The target is a polyketide cyclase from the Streptomycetaceae, or possibly one domain of it.

Target sequence: MQWKTRIGVAASPDALWKVVAEVERWPEFIATMRRVEPLDDRELGPGSLVLIAQPRMPVLRWRITEWTPGRSFTWQSTSAGVTTTATHAVAPADGGSALTLGVGQTGFLAPLVGLLTGRQTRRYVEIEAMSTKSRAEESA

The starting binder is an antibody Fv: VH: EVQLLESGGGLVQPGGSLRLSCAASGFLVDIGLMNWVRQAPGKGLEWVSSILTLLGRTYYADSVKGRFTISRDNSKNTLYLQMNSLRAEDTAVYYCAGLLLLENYYVWGQGTTVTVSS VL: DIQMTQSPSSLSASVGDRVTITCRSSQRDDADVNWYQQKPGKAPKLLIFVTPARASGVPSRFRGSGSETDFTLTISGLQPEDSATYYCQQQGSPELTFGGGTKVEIK

Structure prediction before any mutation:
Amino acid sequence: MQWKTRIGVAASPDALWKVVAEVERWPEFIATMRRVEPLDDRELGPGSLVLIAQPRMPVLRWRITEWTPGRSFTWQSTSAGVTTTATHAVAPADGGSALTLGVGQTGFLAPLVGLLTGRQTRRYVEIEAMSTKSRAEESA
Amino acid sequence: EVQLLESGGGLVQPGGSLRLSCAASGFLVDIGLMNWVRQAPGKGLEWVSSILTLLGRTYYADSVKGRFTISRDNSKNTLYLQMNSLRAEDTAVYYCAGLLLLENYYVWGQGTTVTVSS
Amino acid sequence: DIQMTQSPSSLSASVGDRVTITCRSSQRDDADVNWYQQKPGKAPKLLIFVTPARASGVPSRFRGSGSETDFTLTISGLQPEDSATYYCQQQGSPELTFGGGTKVEIK
Repeated sequence: MQWKTRIGVAASPDALWKVVAEVERWPEFIATMRRVEPLDDRELGPGSLVLIAQPRMPVLRWRITEWTPGRSFTWQSTSAGVTTTATHAVAPADGGSALTLGVGQTGFLAPLVGLLTGRQTRRYVEIEAMSTKSRAEESA
Repeated sequence: EVQLLESGGGLVQPGGSLRLSCAASGFLVDIGLMNWVRQAPGKGLEWVSSILTLLGRTYYADSVKGRFTISRDNSKNTLYLQMNSLRAEDTAVYYCAGLLLLENYYVWGQGTTVTVSS
Repeated sequence: DIQMTQSPSSLSASVGDRVTITCRSSQRDDADVNWYQQKPGKAPKLLIFVTPARASGVPSRFRGSGSETDFTLTISGLQPEDSATYYCQQQGSPELTFGGGTKVEIK
């Protein structure tokens, strides 16, 4: 399963990145994020672990695999038989900036998880995108 | 509440057959990964067989391949293990375990004992 | 085939001690591991199902850690009821590969 969405944001790339990068604050404005907890006492970067709880989803531990300040980060979570990779990218665009969110799944259970949960996964990514946009535009 | 209950264990002679059952309640066997795991007396846990039920894929440990068959009956929400050509080394407690896909962990039954002895 | 190397195979410790059990996967970048406690004559009981999250009702003295190939279970403040055998279990394949077990005894 693979899904990607891009939306325009009426805020500077720097303002959008600040909202995206402060992952521990996501539960304040993303309704599908019950808990986002960094597991290390350090700034986020490659190898950082973050625990995320969402409604109707297993509690998942995410490992940051790529962290490019001001531009993007990627993290990966592996559950029983499924590896999920989520990408977050910020770019300049007409009217301010653009937010691109991507999700992909691999592993021996990925076809089953995709059939059973794919619609919910896409919906949660869309909610994340719109909530992040709204939060960034409030600050602009 | 999620529960698994194994049955069908007993004493059997080498070369004999048994069929184990695992009745599930609180979740559906037909949309998950269902497993048999055994433990010989005084030994560790040993995976025996799995079925990825929605996809119809079955998996077997080399030690049981060709002798054991995993299956299910979705109308009874029950997992089975048909054990043929039993050997003394198959003596163990047999556990049923099911992956709760949305919870990302396994639920276990209490086990049923199989003794293969002449 | 994925192999899970668990150590030590046994240990003896006093009430109140901190004990550490390690589990190493033969494959890099694997899924997390489950940790189980098993007492004689009982089914395995889930302790840790996503590091460091504990199963419902599991005391806070149990802590899972690690990632990729190296995982640990730590018991801080060992209690008499923690005398049991502990297993790690890898879940990146349809095979439920287990570590060899660690028997924890109270002095």

The site combines a hydrophobic loop and helix (F108, L109, L112, V113), strands bearing L51, R61, T78 and S79, and neighboring loops with P58, V59 and A80. Residues are numbered sequentially along each chain, not by an antibody scheme. All structures and effects on binding come from computation, not experiment. Each mutant is built on and compared with the incumbent, the best design so far.

## Mutant 1: CDR-L3

Problem: What does light-chain G92→N/S93→I do?

Solution: It ranks lower. Both original residues graze target F108, and the mutant cannot be placed reliably. Larger side chains may crowd the loop, but neither replacement is isolated.

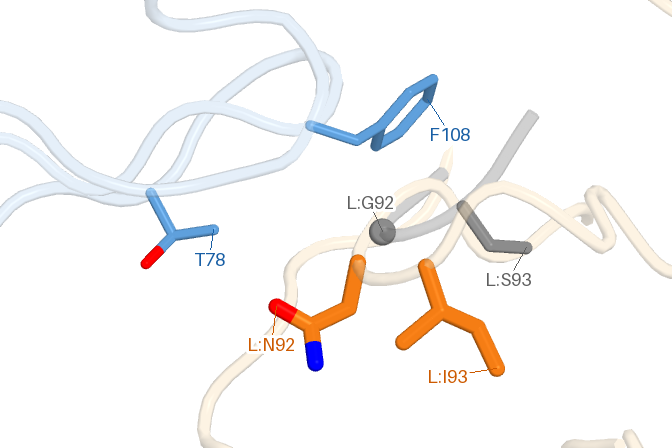
Light-chain G92→N/S93→I with target T78 and F108, showing old side chains in gray, new ones in orange and target residues in blue. Here and below, any dashes link polar atoms that lie close in one sampled model; the text follows the consensus of the predictions, so the two can differ.

## Mutant 2: CDR-L1 and CDR-L3

Problem: How does light-chain D29→N/P94→S fare?

Solution: It is less likely to bind, by the model. Light-chain D29 has no stable contact to lose, while P94 rests against target F108. The mutant's pose is uncertain, leaving the cause open.

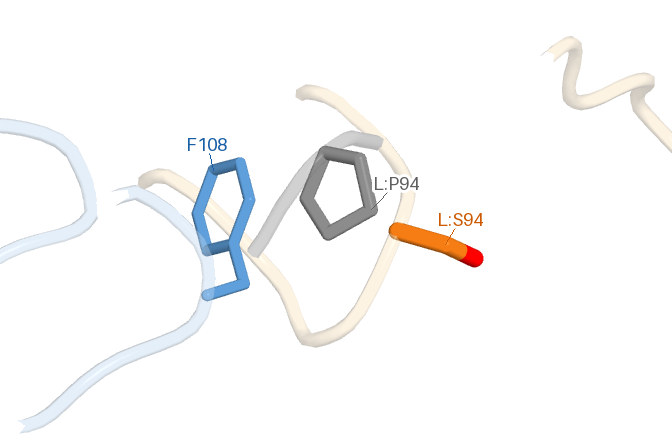
Light-chain P94→S, laid onto the earlier pose, with target F108.

## Mutant 3: CDR-L2 and CDR-L3

Problem: What follows from light-chain A53→L/S93→D?

Solution: The pair is predicted to be highly advantageous and becomes the incumbent. Light-chain L53 reaches target L51 and V59, where alanine had no lasting contact, plausibly burying more hydrophobic surface. Light-chain D93 sits more firmly on target F108 than serine did.

Elsewhere, heavy-chain Y59 meets target F108, and hydrogen bonds form from heavy-chain N104 to target S79 and from the light-chain D29 backbone to target T78. Light-chain V50 loses its packing on target V59, and light-chain Q91 its backbone bond to target G81. The credit belongs to the pair.

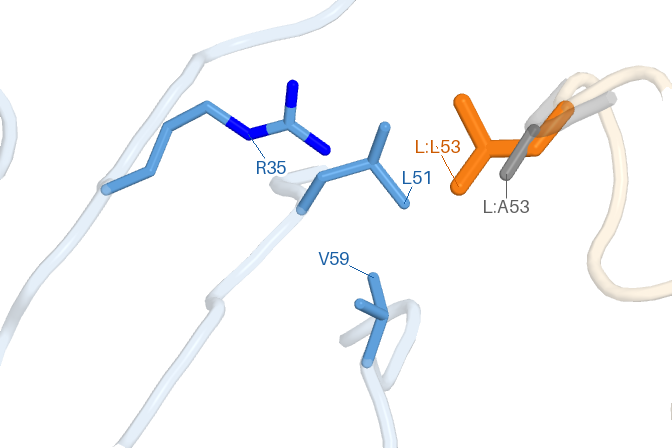
Light-chain A53→L with target R35, L51 and V59.

## Mutant 4: CDR-H3 and CDR-L2

Problem: What about heavy-chain L102→V/N104→E with light-chain V50→R?

Solution: The set is predicted to be very damaging, and no dependable pose emerges. In the incumbent, heavy-chain N104 lies against target P58 and hydrogen-bonds to S79, while heavy-chain L102 only brushes the target. Light-chain V50 lies near target R61, where another arginine could be repelled.

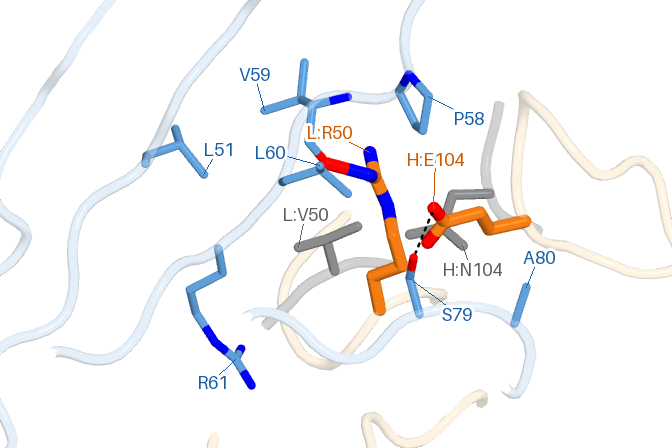
Heavy-chain N104→E and light-chain V50→R with target residues including P58, R61 and S79.

## Mutant 5: CDR-H2

Problem: Does removing a methyl group, by heavy-chain T53→S, matter?

Solution: The mutant ranks higher and takes over as incumbent. Neither residue touches the target consistently, so contacts do not explain the gain.

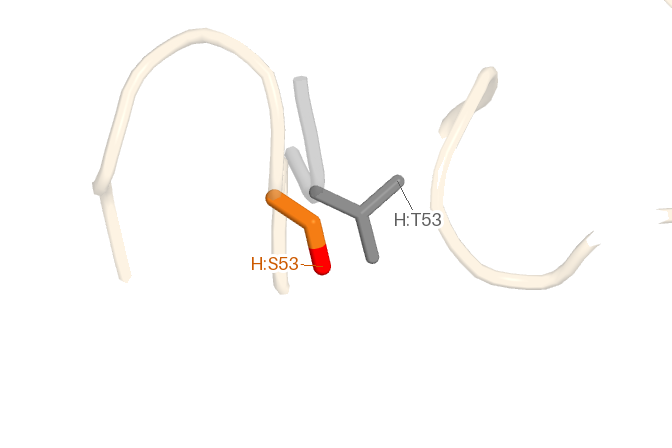
Heavy-chain T53→S, with no target residue close enough to draw.

## Mutant 6: CDR-H3 and CDR-L1

Problem: What happens with heavy-chain L99→P and light-chain D29→L?

Solution: They are predicted to destabilize the complex greatly, and the pose becomes unreliable. Heavy-chain L99 normally covers target A80, and light-chain D29 meets target T78 through packing and a backbone hydrogen bond. Proline may distort CDR-H3, or leucine may suit the polar patch poorly.

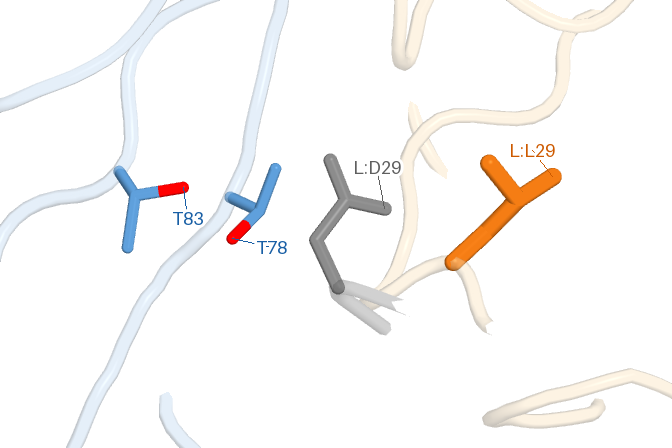
Light-chain D29→L, laid onto the earlier pose, with target T78 and T83.

## Mutant 7: CDR-H2, CDR-L2 and CDR-L3

Problem: How does heavy-chain L52→V with light-chain P52→V/P94→S compare?

Solution: This mutant is more likely to bind, by the model, and all three replacements carry forward. Heavy-chain V52 keeps leucine's contact with target L109. Light-chain V52 spans target L39 and L51, where proline covered only L51, perhaps fitting this nonpolar patch better.

Around target F108, light-chain S94 makes lighter contact than proline and D93 loosens, but Q91 moves in. Heavy-chain L101 eases off target L112. Light-chain P94→S, also in mutant 2, is evidently acceptable in this company.

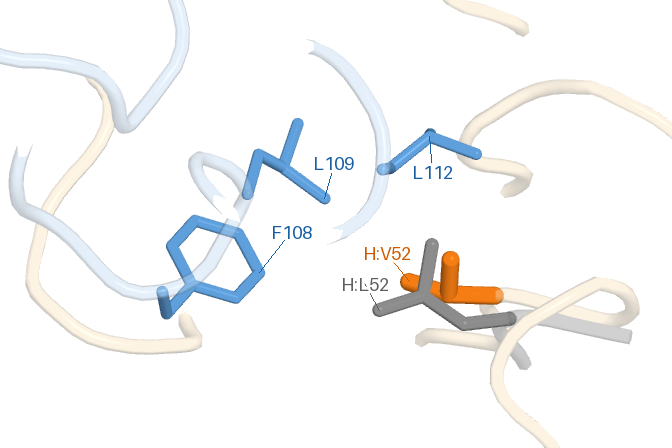
Heavy-chain L52→V with target F108, L109 and L112.

## Mutant 8: CDR-L3

Problem: What does light-chain G92→I do?

Solution: It is predicted to be tolerated, without gain, so the incumbent stays. Isoleucine gives up glycine's faint contact with target F108. Light-chain S94 settles onto that ring while light-chain D29 stops packing against target T78, changes that may cancel.

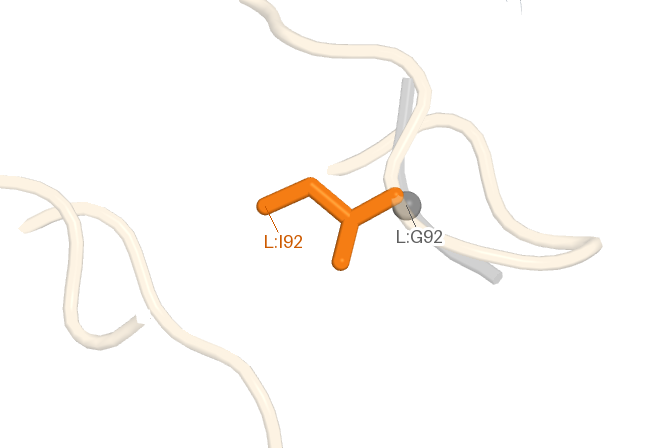
Light-chain G92→I, with no target residue close enough to draw.

## Mutant 9: CDR-H2 and CDR-L1

Problem: What comes of heavy-chain Y59→F with light-chain D32→Y?

Solution: The mutant ranks far lower and has no trustworthy pose. In the incumbent, heavy-chain Y59 leans on target F108, as phenylalanine could in principle. Light-chain D32 forms a salt bridge with target R61 and hydrogen bonds with S79 and the T78 backbone. Losing that carboxylate is the likelier cause, though it is not tested alone.

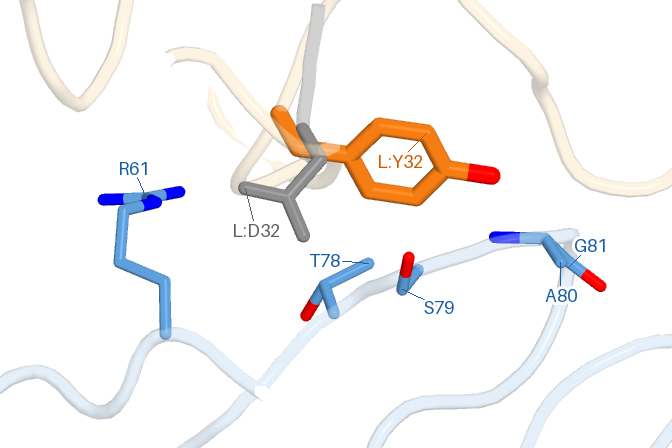
Light-chain D32→Y, laid onto the earlier pose, with target residues including R61, T78 and S79.

## Mutant 10: CDR-H3

Problem: What is the effect of heavy-chain Y106→V?

Solution: It is predicted to be harmful. Neither side chain holds a target contact, and heavy-chain L101 even gains packing on target L112. Contacts offer no explanation, though tyrosine may support the loop's shape.

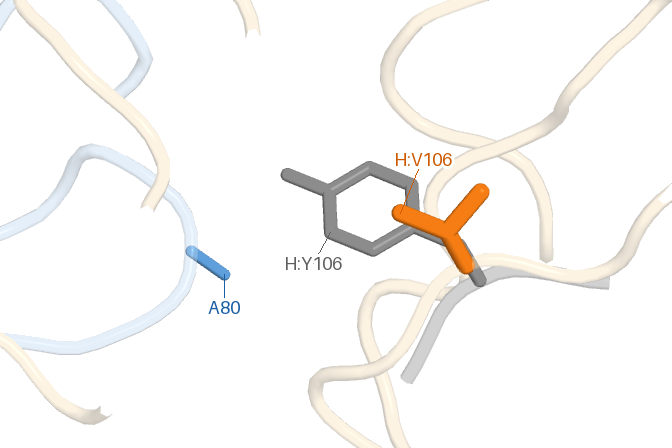
Heavy-chain Y106→V with target A80.

## Mutant 11: CDR-H3

Problem: How does heavy-chain N104→K fare?

Solution: It is much less likely to bind, by the model. Lysine keeps neither asparagine's packing on target P58 nor its hydrogen bond to S79. Heavy-chain L101 and L102 move onto target P58, but heavy-chain L33 loses target F108 and L109, and heavy-chain L99 loses target A80. A compact, neutral polar side chain seems to suit this spot better than a long, charged one.

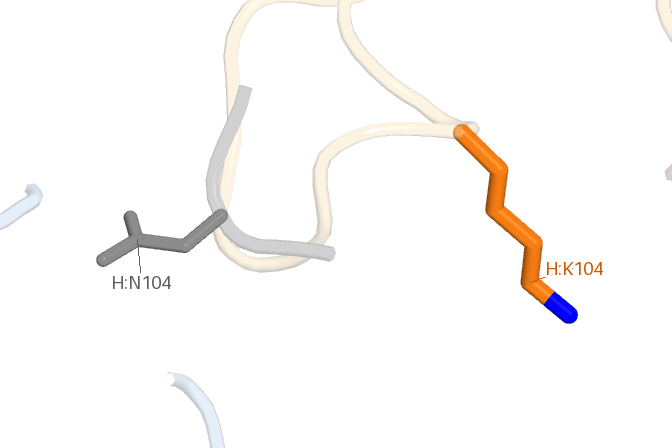
Heavy-chain N104→K, with the old binder laid onto the new pose and no target residue close enough to draw.

## Mutant 12: CDR-H3 and CDR-L2

Problem: What results from heavy-chain L99→M with light-chain T51→A/V52→E?

Solution: The combination is predicted to be severely damaging, and its placement is uncertain. Alanine lacks the hydroxyl with which light-chain T51 probably bonds to target R61. Glutamate brings charge to where light-chain V52 meets target L39 and L51, and methionine may fit target A80 differently. Any of these could contribute.

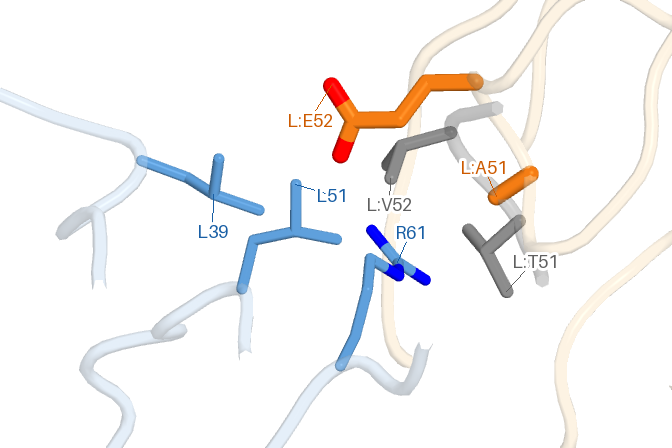
Light-chain T51→A/V52→E with target L39, L51 and R61.

## Mutant 13: CDR-H1, CDR-H3 and CDR-L2

Problem: Where does heavy-chain L33→F/L101→Q with light-chain V52→A rank?

Solution: It ranks lower. Heavy-chain F33 retains target F108 and L109, and heavy-chain Q101, like leucine, only skims the target. Light-chain A52 loses target L51 and scarcely reaches L39, while heavy-chain L54 loses target L116. Thinner hydrophobic coverage is a plausible reason.

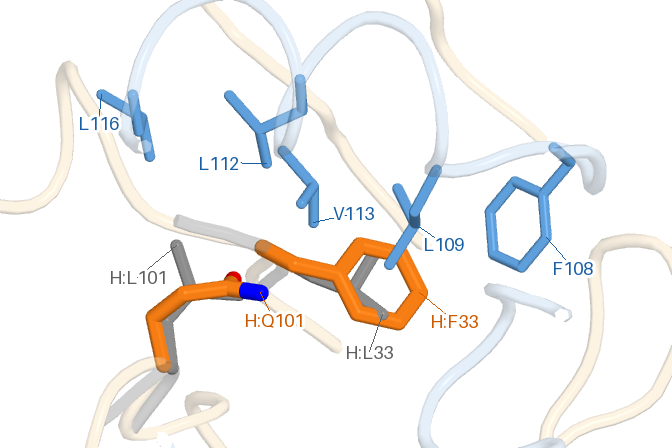
Heavy-chain L33→F/L101→Q with target F108, L109, L112, V113 and L116.

## Mutant 14: CDR-H3

Problem: What does heavy-chain L101→M change?

Solution: It is predicted to be harmless but no better, and is not kept. Flexible methionine settles against target L112 and L116, which leucine only grazes. Heavy-chain L54 loses target L116, however, suggesting an even trade.

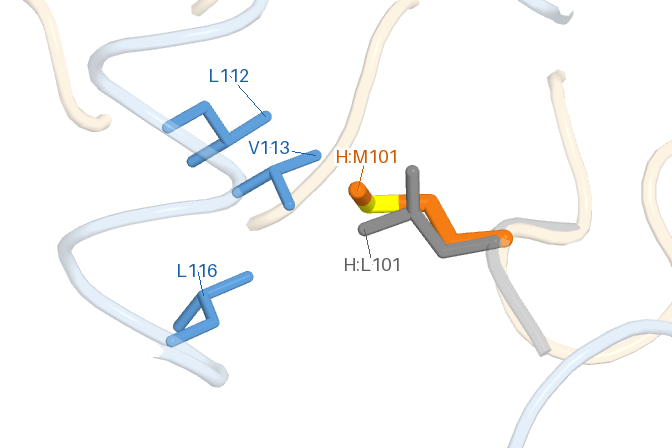
Heavy-chain L101→M with target L112, V113 and L116.

## Mutant 15: CDR-L2 and CDR-L3

Problem: What if light-chain V52→P/L53→A/D93→S restores three starting residues?

Solution: This is predicted to destabilize the complex strongly. Light-chain P52 keeps target L39 but loses L51, and light-chain A53 falls short of target V59. Light-chain position 93 brushes target F108 either way, which points to CDR-L2 as the likelier cause.

The light-chain G66 backbone gains a hydrogen bond to target R61, but the light-chain D29 backbone loses its bond to target T78. Heavy-chain L33 and L54 also release target F108 and L116, respectively.

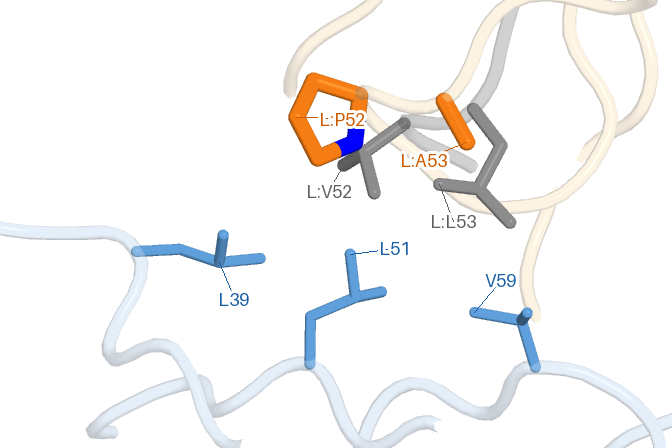
Light-chain V52→P/L53→A with target L39, L51 and V59.

## Mutant 16: CDR-L1 and CDR-L2

Problem: How does light-chain D30→S/L53→G compare?

Solution: It ranks far lower. Light-chain D30 forms salt bridges with target R61 and R63, whereas serine merely grazes target T78. Glycine forfeits light-chain L53's contact with target V59. Light-chain G66 again bonds to target R61, but light-chain D32 loses its bond to target S79, and packing on target T78 and F108 thins. Lost charge pairing and lost hydrophobic contact may both matter.

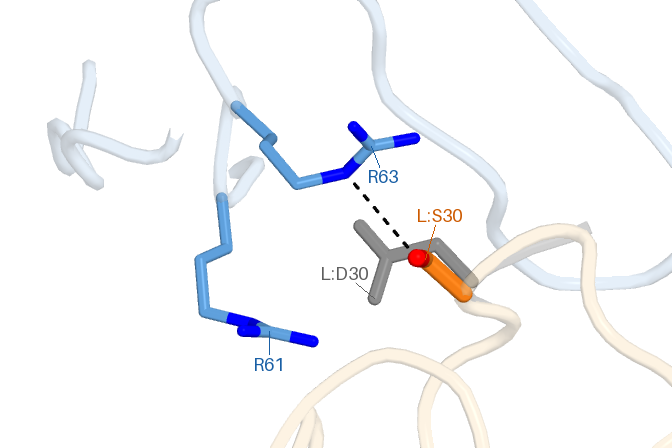
Light-chain D30→S with target R61 and R63.

## The resulting design

Mutant 7 is the best overall, ranking far above the start with a confidently predicted interface. It carries heavy-chain L52→V/T53→S and light-chain P52→V/A53→L/S93→D/P94→S.

Final sequence: VH: EVQLLESGGGLVQPGGSLRLSCAASGFLVDIGLMNWVRQAPGKGLEWVSSIVSLLGRTYYADSVKGRFTISRDNSKNTLYLQMNSLRAEDTAVYYCAGLLLLENYYVWGQGTTVTVSS VL: DIQMTQSPSSLSASVGDRVTITCRSSQRDDADVNWYQQKPGKAPKLLIFVTVLRASGVPSRFRGSGSETDFTLTISGLQPEDSATYYCQQQGDSELTFGGGTKVEIK

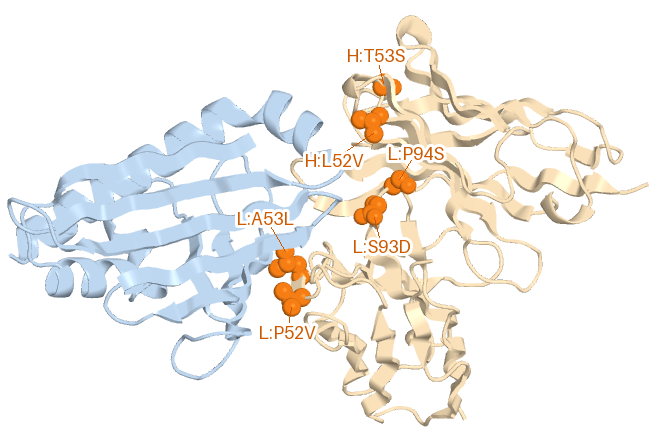
The whole final complex, with the target pale blue, the binder pale orange and side chains that differ from the start as orange spheres.

The predictions favor hydrophobic cover on two patches. Heavy-chain L33, V52, L54, L55 and Y59 surround target F108 and the adjoining helix, while light-chain V52 and L53 cover target L39, L51 and V59. Between them, heavy-chain L99 and light-chain Q91 meet target A80.

They also favor short polar side chains along the target's strands: acidic light-chain D30 and D32 facing the target's arginines, light-chain T51 beside target R61, and neutral heavy-chain N104 at target S79.

By the model, it is best to avoid lysine at heavy-chain 104 and valine at heavy-chain 106. Removing those light-chain carboxylates, shrinking light-chain 52 or 53, or charging light-chain 52 also looks unfavorable, although that evidence comes from combined replacements.